The target is a four helix bundle protein from Lachnospiraceae.

Target sequence: MVYPEGKRTEVKGAEPMNQELEMQAMDFAIHVAELVKYLREEGGNFPLCDRLLTAATGLGCDCRAWSREGSGRVLGRALLLTEEIDYVLEIALRAGYLNDKQSRPIREDCKRLRRQLETCAREIRE

Starting nanobody, numbered sequentially along its chain: DVQLQESGGGLVQAGGSLRLSCAASGSTDSIYSMGWWRQAPGKEREFVARINRHGYITLADSVKGRFTISIDSAENTLALQMNRLKPEDTAVYYCFAYKEERYWGQGTQVTVSS

This is the structural model for those sequences.
């Protein structure tokens, strides 16, 4: 068997938490895709849509890699991607492509993901 | 301060159906996602299904097309409809909720006999 057998009865807390981060990142990427659809079709064709979507999918891929492999290298990139997403969303808001009501839920989700990633990064630092 | 109670488990023949429920109580107003995990004897606990507060659903590949997850609009009850059950679906099913911390229910036994 591959795993430490004795820890499998305790893994339920840690393993579900890593998979929860991956799932939240997938949820977030879907939410960004829906927002990008709006921005392209009804919201004035915001010129940074491709960048926003690329960053959100990259974040999702990094969270998946972290969840499955436990490599700390991807956490740093994931954190930078949450900052890039925040920045692009702020541009969309301040340039008038989104209003506060439209942007607040997705920004809150991004902040929640960043906090979880910071916790993961802190835990793997000694 | 979120408490989860599963119900609806039992014994069913292969090909049959069961519906699991999970009642959430306590500080439930900020729950982000809820879902189901299962653990068969001698195996690791494995993911089954999840729904978040925005309605995004994730299903494990092994249950796609057979299981449906839903949440009551009152947001206090999660359901898992399990159709075309197989013996390999036999497990203890745990309700899971994420708020800022993770919460687990006590589990409900599902046994699928051939």
């Amino acid at each position: 068997m591959v795993y430490p057998e004795g820890k499998r009865t305790e893994v339920k807390g840690a393993e579900p938490m890593n998979q929860e981060l991956e799932m939240q990142a997938m949820d977030f990427a879907i939410h960004v895709a829906e927002l990008v659809k709006y921005l392209r079709e009804e919201g004035g064709n915001f010129p940074l849509c491709d960048r926003l979507l690329t960053a959100a999918t990259g974040l999702g891929c990094d969270c998946r890699a972290w969840s499955r492999e436990g490599s700390g290298r991807v956490l740093g990139r994931a954190l930078l991607l949450t900052e890039e997403i925040d920045y692009v969303l702020e541009i969309a808001l301040r340039a008038g492509y989104l209003n506060d009501k439209q942007s607040r839920p997705i920004r809150e989700d991004c902040k929640r993901l960043r906090r979880q990633l910071e916790t993961c990064a802190r835990e793997i630092r000694e | 301060d979120v408490q989860l109670q599963e119900s609806g488990g039992g014994l069913v023949q292969a090909g049959g159906s069961l519906r699991l429920s999970c009642a959430a109580s306590g500080s439930t107003d900020s729950i982000y996602s809820m879902g189901w995990w299962r653990q068969a004897p001698g195996k690791e606990r494995e993911f089954v299904a999840r729904i978040n507060r925005h309605g995004y659903i994730t299903l494990a590949d092994s249950v796609k097309g057979r299981f449906t997850i839903s949440i009551d609009s009152a947001e206090n009850t999660l359901a898992l409809q399990m159709n075309r059950l197989k013996p390999e679906d036999t497990a203890v099913y745990y309700c899971f909720a994420y708020k800022e911390e993770r919460y687990w229910g006590q589990g409900t036994q599902v046994t699928v006999s051939s």

All structures and changes in binding here come from computer predictions, not measurements.

What does the replacement Phe96Leu do in the nanobody's CDR3 loop?

Prediction: It is tolerated, with little change in expected binding. Phe96 only grazes the target's Glu20, and leucine finds no lasting contact. Elsewhere, the backbone of binder Lys99 gains a hydrogen bond to target Arg112, while binder Tyr98 loses touch with target Met17. The starting sequence remains the working design.

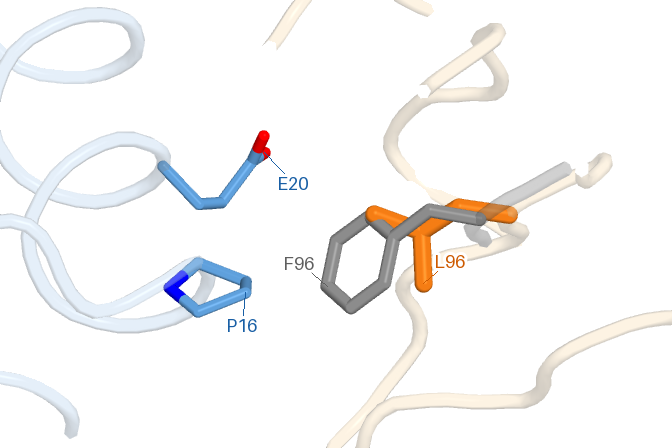
Phe96Leu near target Pro16 and Glu20, with the old side chain in gray, the new one in orange and target residues in blue. Throughout, dashed lines are the polar contacts of just the one model drawn; a bond that most other predictions lack is treated as absent in the text.

How does Tyr98Phe, also in CDR3, fare?

Prediction: This replacement is predicted to boost binding. Tyrosine lies against the target's Met17, Glu20, Gln24 and Gln116, and phenylalanine keeps those neighbors while adding Arg112. Shedding the hydroxyl may let the ring settle more comfortably against the methionine and the carbon stems of the polar side chains. Phe98 joins the working design.

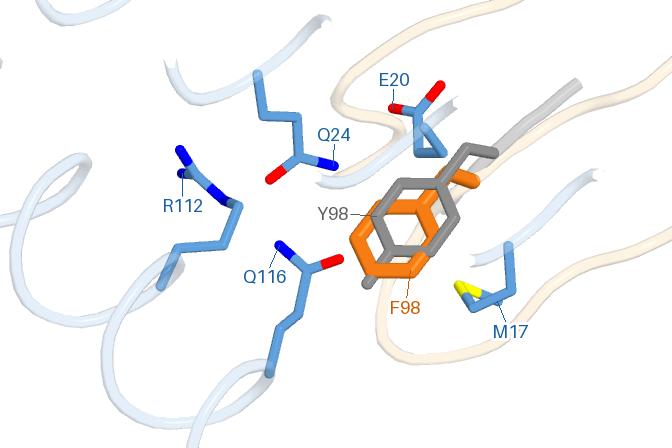
Tyr98Phe among target Met17, Glu20, Gln24, Arg112 and Gln116.

What about Tyr32Thr in CDR1 together with Phe96His?

Prediction: The pair is expected to be severely damaging. In the working design, Tyr32 rests on target Gln24 and Arg112, and Phe96 on target Glu20. The mutant cannot be placed reliably on the target, so its contacts are unknown and neither replacement can be blamed alone. Both are dropped.

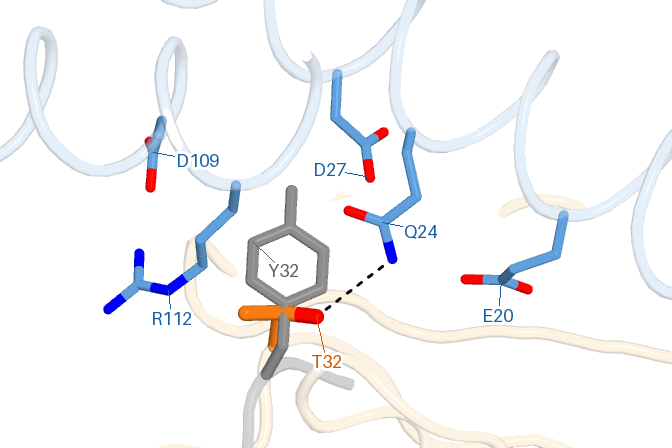
Tyr32Thr with target Glu20, Gln24, Asp27, Asp109 and Arg112.

In CDR2, what comes of Thr58Met?

Prediction: The mutant is expected to be a weaker binder, so Thr58 stays. Threonine touches the target's Met23, and methionine reaches Met26 as well. Binder His54 also settles against target Asp109, and the Lys99 backbone bond to target Arg112 appears. These added contacts do not explain the decline.

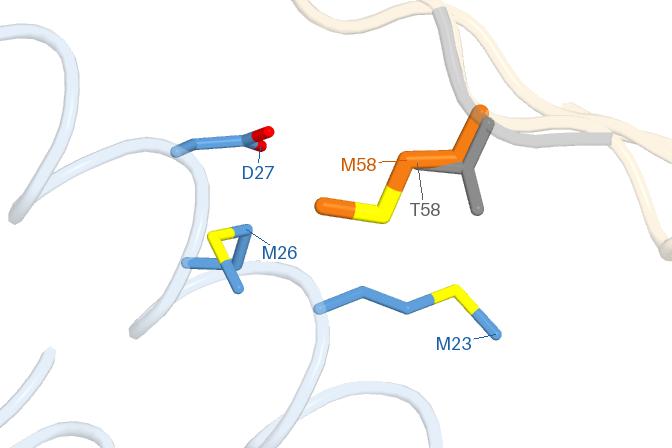
Thr58Met beside target Met23, Met26 and Asp27.

What happens when Arg50Gln removes a charge from CDR2?

Prediction: Modelled binding diminishes sharply. Arg50 lies against target Glu20 and Met23 and forms salt bridges with Glu20 and Asp27. Glutamine can make hydrogen bonds but cannot balance those acids, which may be why no dependable bound structure emerges. Arg50 is kept.

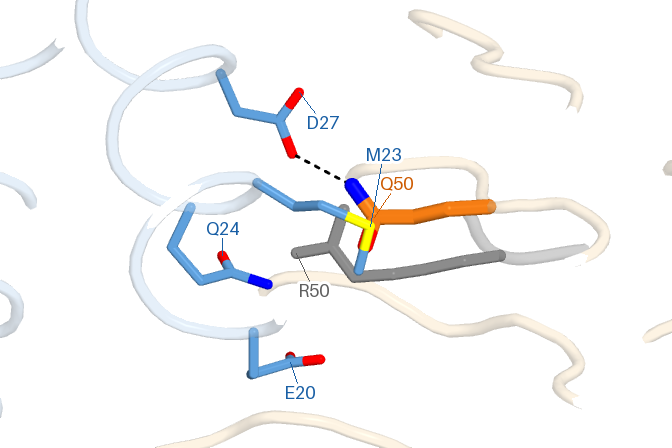
Arg50Gln with target Glu20, Met23, Gln24 and Asp27.

And if Arg50Lys is combined with Phe98Thr?

Prediction: This mutant is expected to be a much weaker binder and is set aside. Its position on the target is uncertain. Lysine keeps the charge but lacks the broad, forked tip with which arginine spans target Glu20 and Asp27. Threonine removes the ring that lay against target Met17 and its neighbors. Either loss, or both, could be responsible.

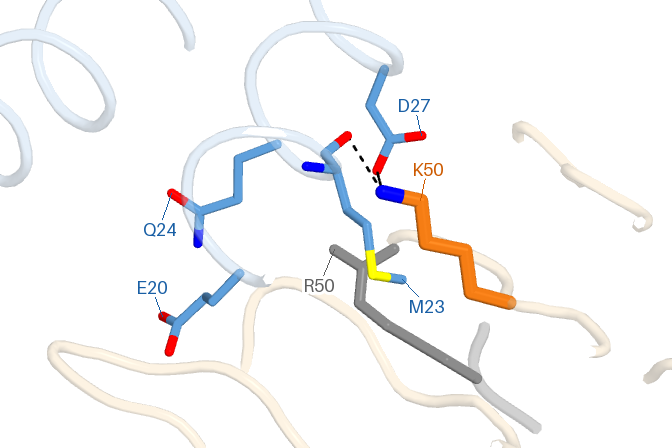
Arg50Lys with target Glu20, Met23, Gln24 and Asp27.

How do Tyr32Trp and Thr58Asp fare together?

Prediction: They are predicted to be highly damaging, and neither is kept. No trustworthy complex is obtained. Tryptophan might crowd the space by target Gln24 and Arg112, while aspartate brings a negative charge to a position beside target Met23 and near Asp27. The two effects cannot be separated.

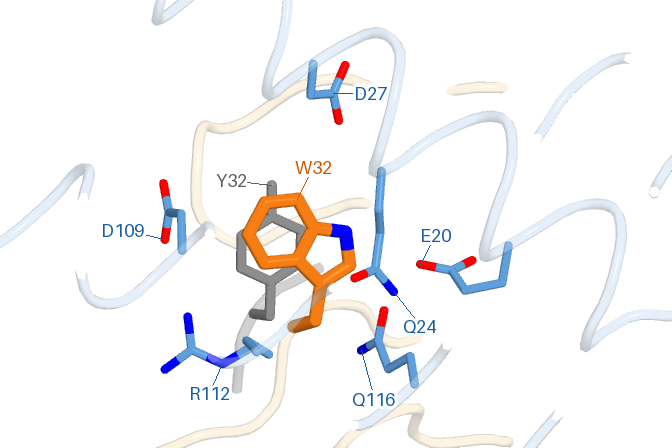
Tyr32Trp with target Glu20, Gln24, Asp27, Asp109, Arg112 and Gln116.

What does Tyr32Phe do on its own?

Prediction: It is predicted to diminish binding, and Tyr32 remains. Phenylalanine still meets target Gln24 and Arg112 and also touches Asp109, so no lost contact accounts for the result. The hydroxyl may simply suit these polar surroundings. The same swap was favorable at binder position 98, a reminder that its value depends on the site.

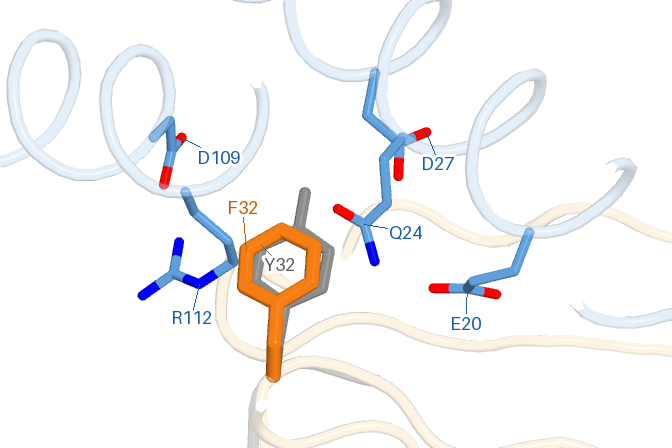
Tyr32Phe among target Glu20, Gln24, Asp27, Asp109 and Arg112.

What follows from reversing a CDR2 charge with Arg53Asp?

Prediction: The reversal is predicted to be tolerated. Arg53 forms salt bridges with target Glu108 and Asp109 but sits close to the target's positive Arg112. Aspartate gives up the bridges and only brushes Arg112, so lost attraction and relieved repulsion may roughly cancel. The working design keeps arginine.

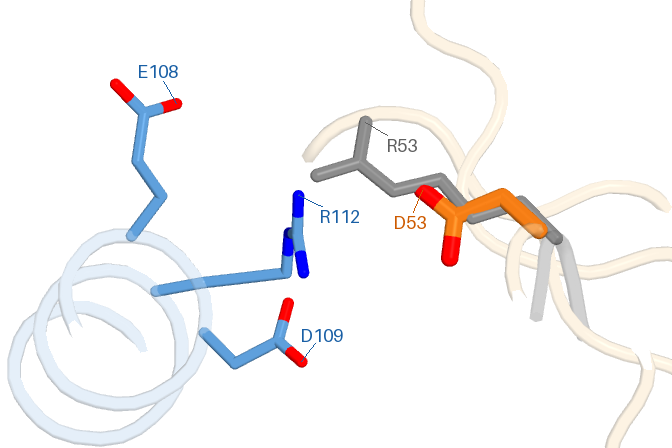
Arg53Asp near target Glu108, Asp109 and Arg112.

Where does Arg50Ser lead?

Prediction: A far weaker binder is expected, so the replacement is discarded. The mutant has no convincing placement on the target. Serine is short and neutral, and as with glutamine, the likely problem is losing the salt bridges to target Glu20 and Asp27.

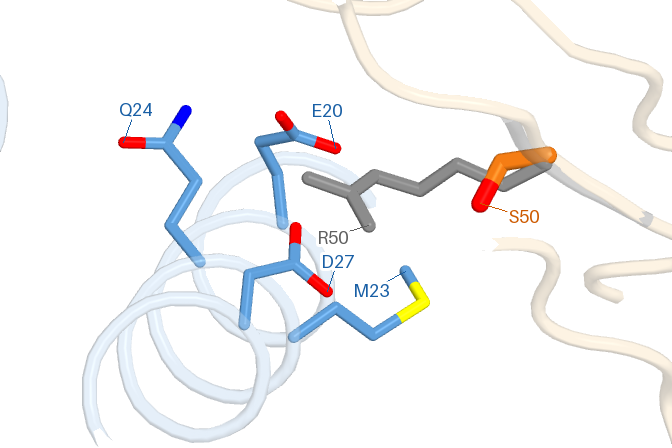
Arg50Ser, overlaid on the earlier design's pose, with target Glu20, Met23, Gln24 and Asp27.

What is the effect of Phe96Gly?

Prediction: It is predicted to be damaging, and Phe96 stays. Glycine gives up the contact with target Glu20. Binder Arg50 no longer nestles against that glutamate, and binder Arg102 trades its contact with target Met17 for a salt bridge to Glu20. The Lys99 backbone bond appears again. Leucine also lacked a lasting contact yet was tolerated in the starting design, so bulk here may matter mainly for supporting neighboring side chains.

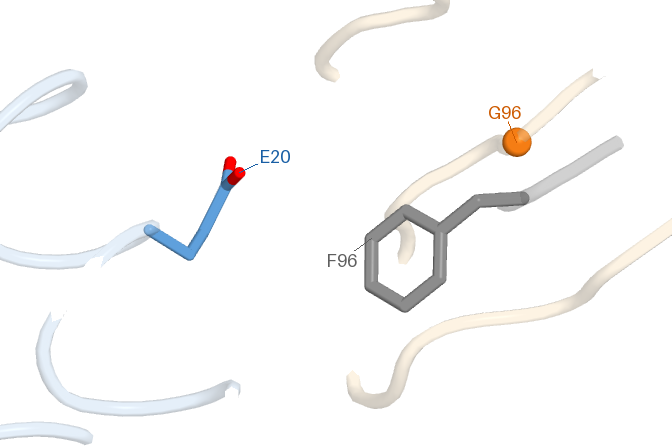
Phe96Gly beside target Glu20.

How does the nanobody respond to Asn52Ile in CDR2?

Prediction: Computed binding is greatly diminished. Asn52 makes a hydrogen bond to target Asp27, which isoleucine's side chain cannot do. The mutant's binding geometry is unresolved, but a greasy, branched group beside that acid is a plausible cause. Asparagine is retained.

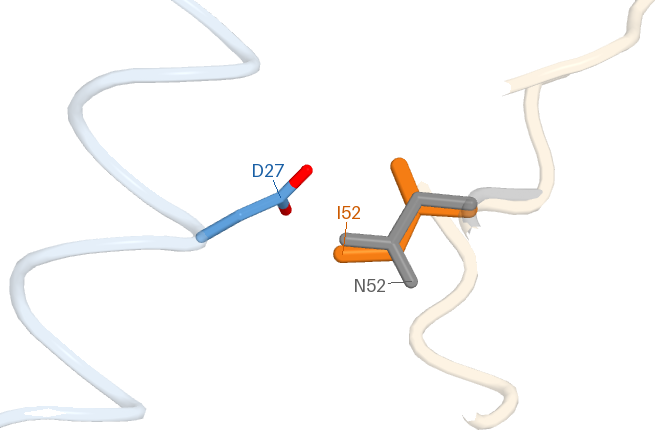
Asn52Ile, overlaid on the earlier design's pose, with target Asp27.

What does Thr58Arg do?

Prediction: The mutant is expected to be a weaker binder and is not carried forward. Arginine keeps the contact with target Met23 and adds a salt bridge to Asp27, and the binder's Lys99 backbone bond forms too. The contacts alone do not explain this. Together with the methionine result, it suggests that long side chains fit poorly here.

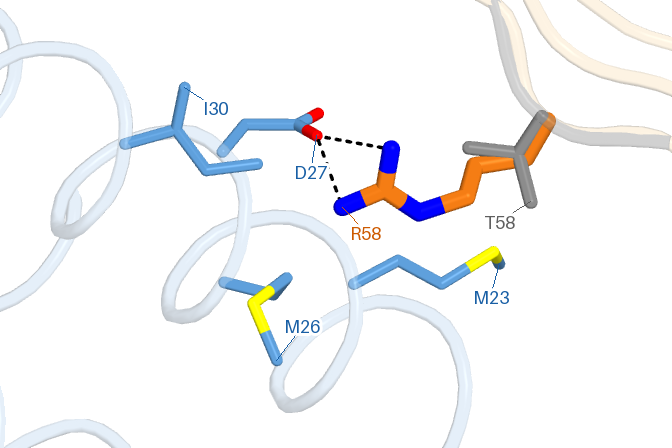
Thr58Arg, with the old binder overlaid on the new pose, near target Met23, Met26, Asp27 and Ile30.

Back in CDR3, what comes of Arg102Phe?

Prediction: It is predicted to be advantageous. Arginine touches only target Met17, whereas phenylalanine covers Pro16, Met17 and Glu20. Proline and methionine offer a nonpolar surface that probably suits an aromatic ring. Meanwhile, target Arg112 gains the backbone bond from binder Lys99 and a salt bridge from binder Glu100, and binder Phe98 leaves target Gln24. The working design now carries Phe98 and Phe102.

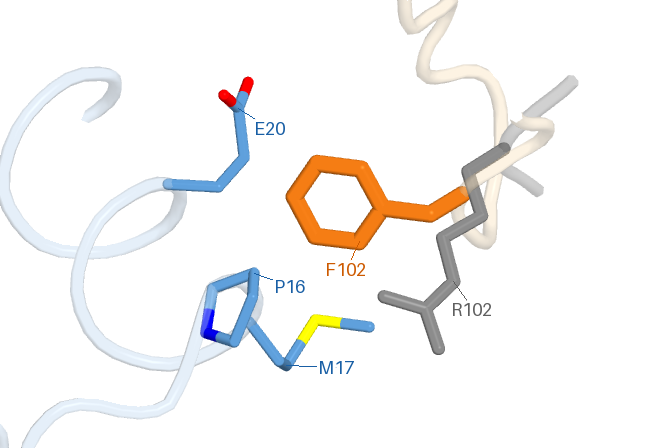
Arg102Phe with target Pro16, Met17 and Glu20.

What about Tyr56Arg in CDR2?

Prediction: Expected binding is essentially unchanged. Tyrosine lies along target Asp27, Ile30, His31 and Glu34 and makes a hydrogen bond to Glu34. Arginine still touches Asp27 and Ile30 and forms a salt bridge with Glu34, but loses His31. The bridge from binder Glu100 to target Arg112 also goes. The exchanges seem to balance, and Tyr56 stays.

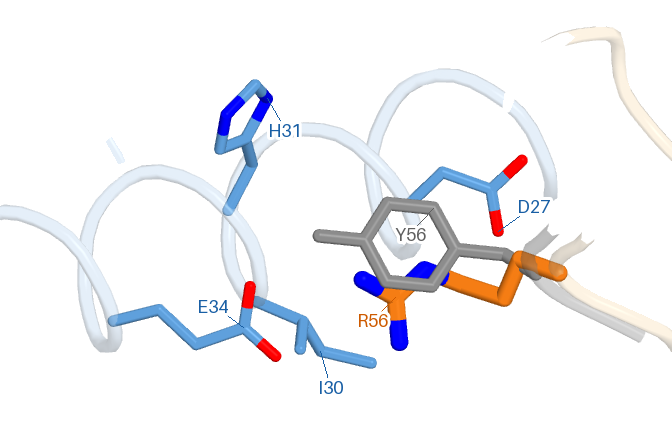
Tyr56Arg beside target Asp27, Ile30, His31 and Glu34.

How do His54Tyr and Thr58Asn fare together in CDR2?

Prediction: The pair is predicted to boost binding. Like histidine, Tyr54 rests against target Asp109 and forms a hydrogen bond with it, but it also reaches target His31. Asn58 touches target Met23, as threonine did. Tyrosine's longer reach is a possible explanation, though neither replacement is tried alone. Both enter the working design.

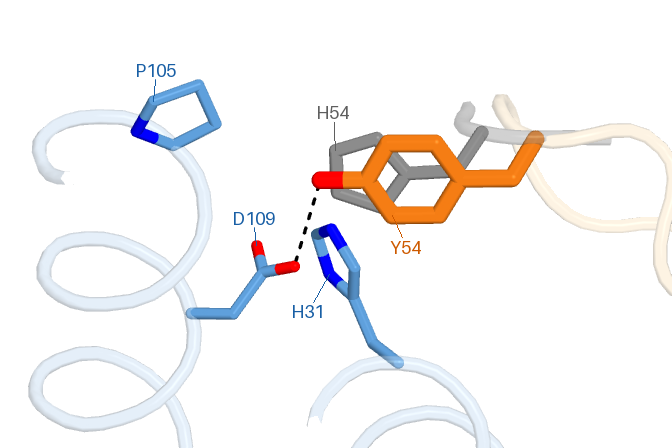
His54Tyr with target His31, Pro105 and Asp109.

What happens with Arg50Phe plus Phe102Leu?

Prediction: The combination is expected to be severely damaging and is dropped. No reliable bound arrangement is found. Phenylalanine cannot reproduce arginine's salt bridges to target Glu20 and Asp27, and leucine offers target Pro16 and Met17 no flat ring. The earlier mutants make losing Arg50 a likely cause, but leucine's share is unknown.

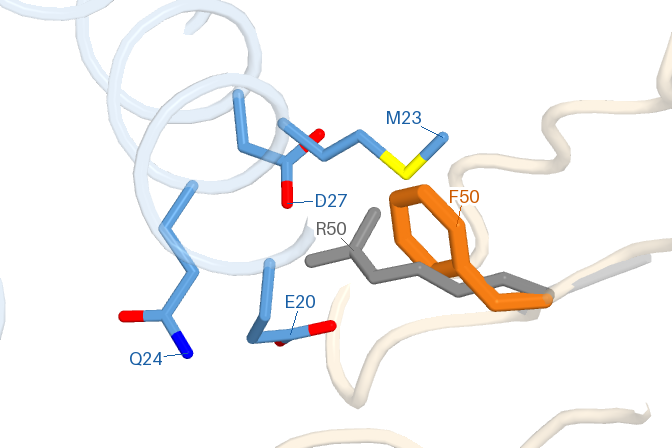
Arg50Phe, overlaid on the earlier design's pose, with target Glu20, Met23, Gln24 and Asp27.

The best design overall combines His54Tyr, Thr58Asn, Tyr98Phe and Arg102Phe. Its interface is modelled with confidence, and it is expected to be a much stronger binder than the starting nanobody.

Final sequence: DVQLQESGGGLVQAGGSLRLSCAASGSTDSIYSMGWWRQAPGKEREFVARINRYGYINLADSVKGRFTISIDSAENTLALQMNRLKPEDTAVYYCFAFKEEFYWGQGTQVTVSS

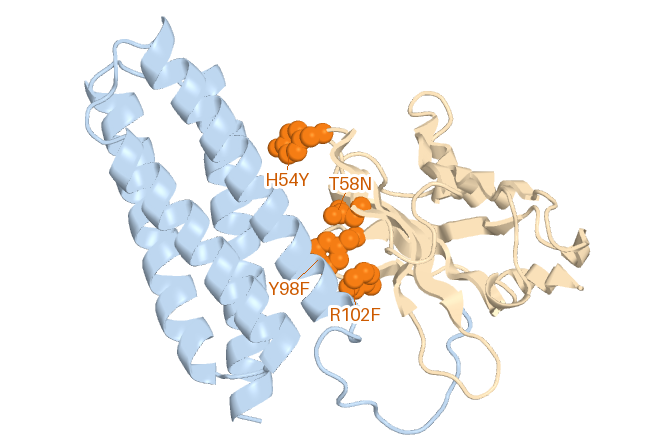
The whole final complex, with the target in pale blue, the binder in pale orange and the side chains that differ from the start as orange spheres.

So what does this target want? At its acidic center, the predictions favor well-matched polar partners: Arg50 spanning target Glu20 and Asp27, Asn52 bonded to Asp27, and Tyr32, which in the final model also forms a hydrogen bond with Asp27. Around target Pro16 and Met17, they favor nonpolar rings at binder positions 98 and 102, alongside the framework's unvaried Trp37 and Trp104.

Elsewhere on the binder, the predictions favor Tyr54 paired with the compact Asn58, and a sizable hydrophobic residue at 96. Positions 53 and 56 look more forgiving, accepting aspartate and arginine respectively. The changes to avoid are neutralizing Arg50, putting a greasy residue at 52, removing the hydroxyl at 32, trimming 96 to glycine and placing a long side chain at 58, even when the modelled structure shows extra contacts.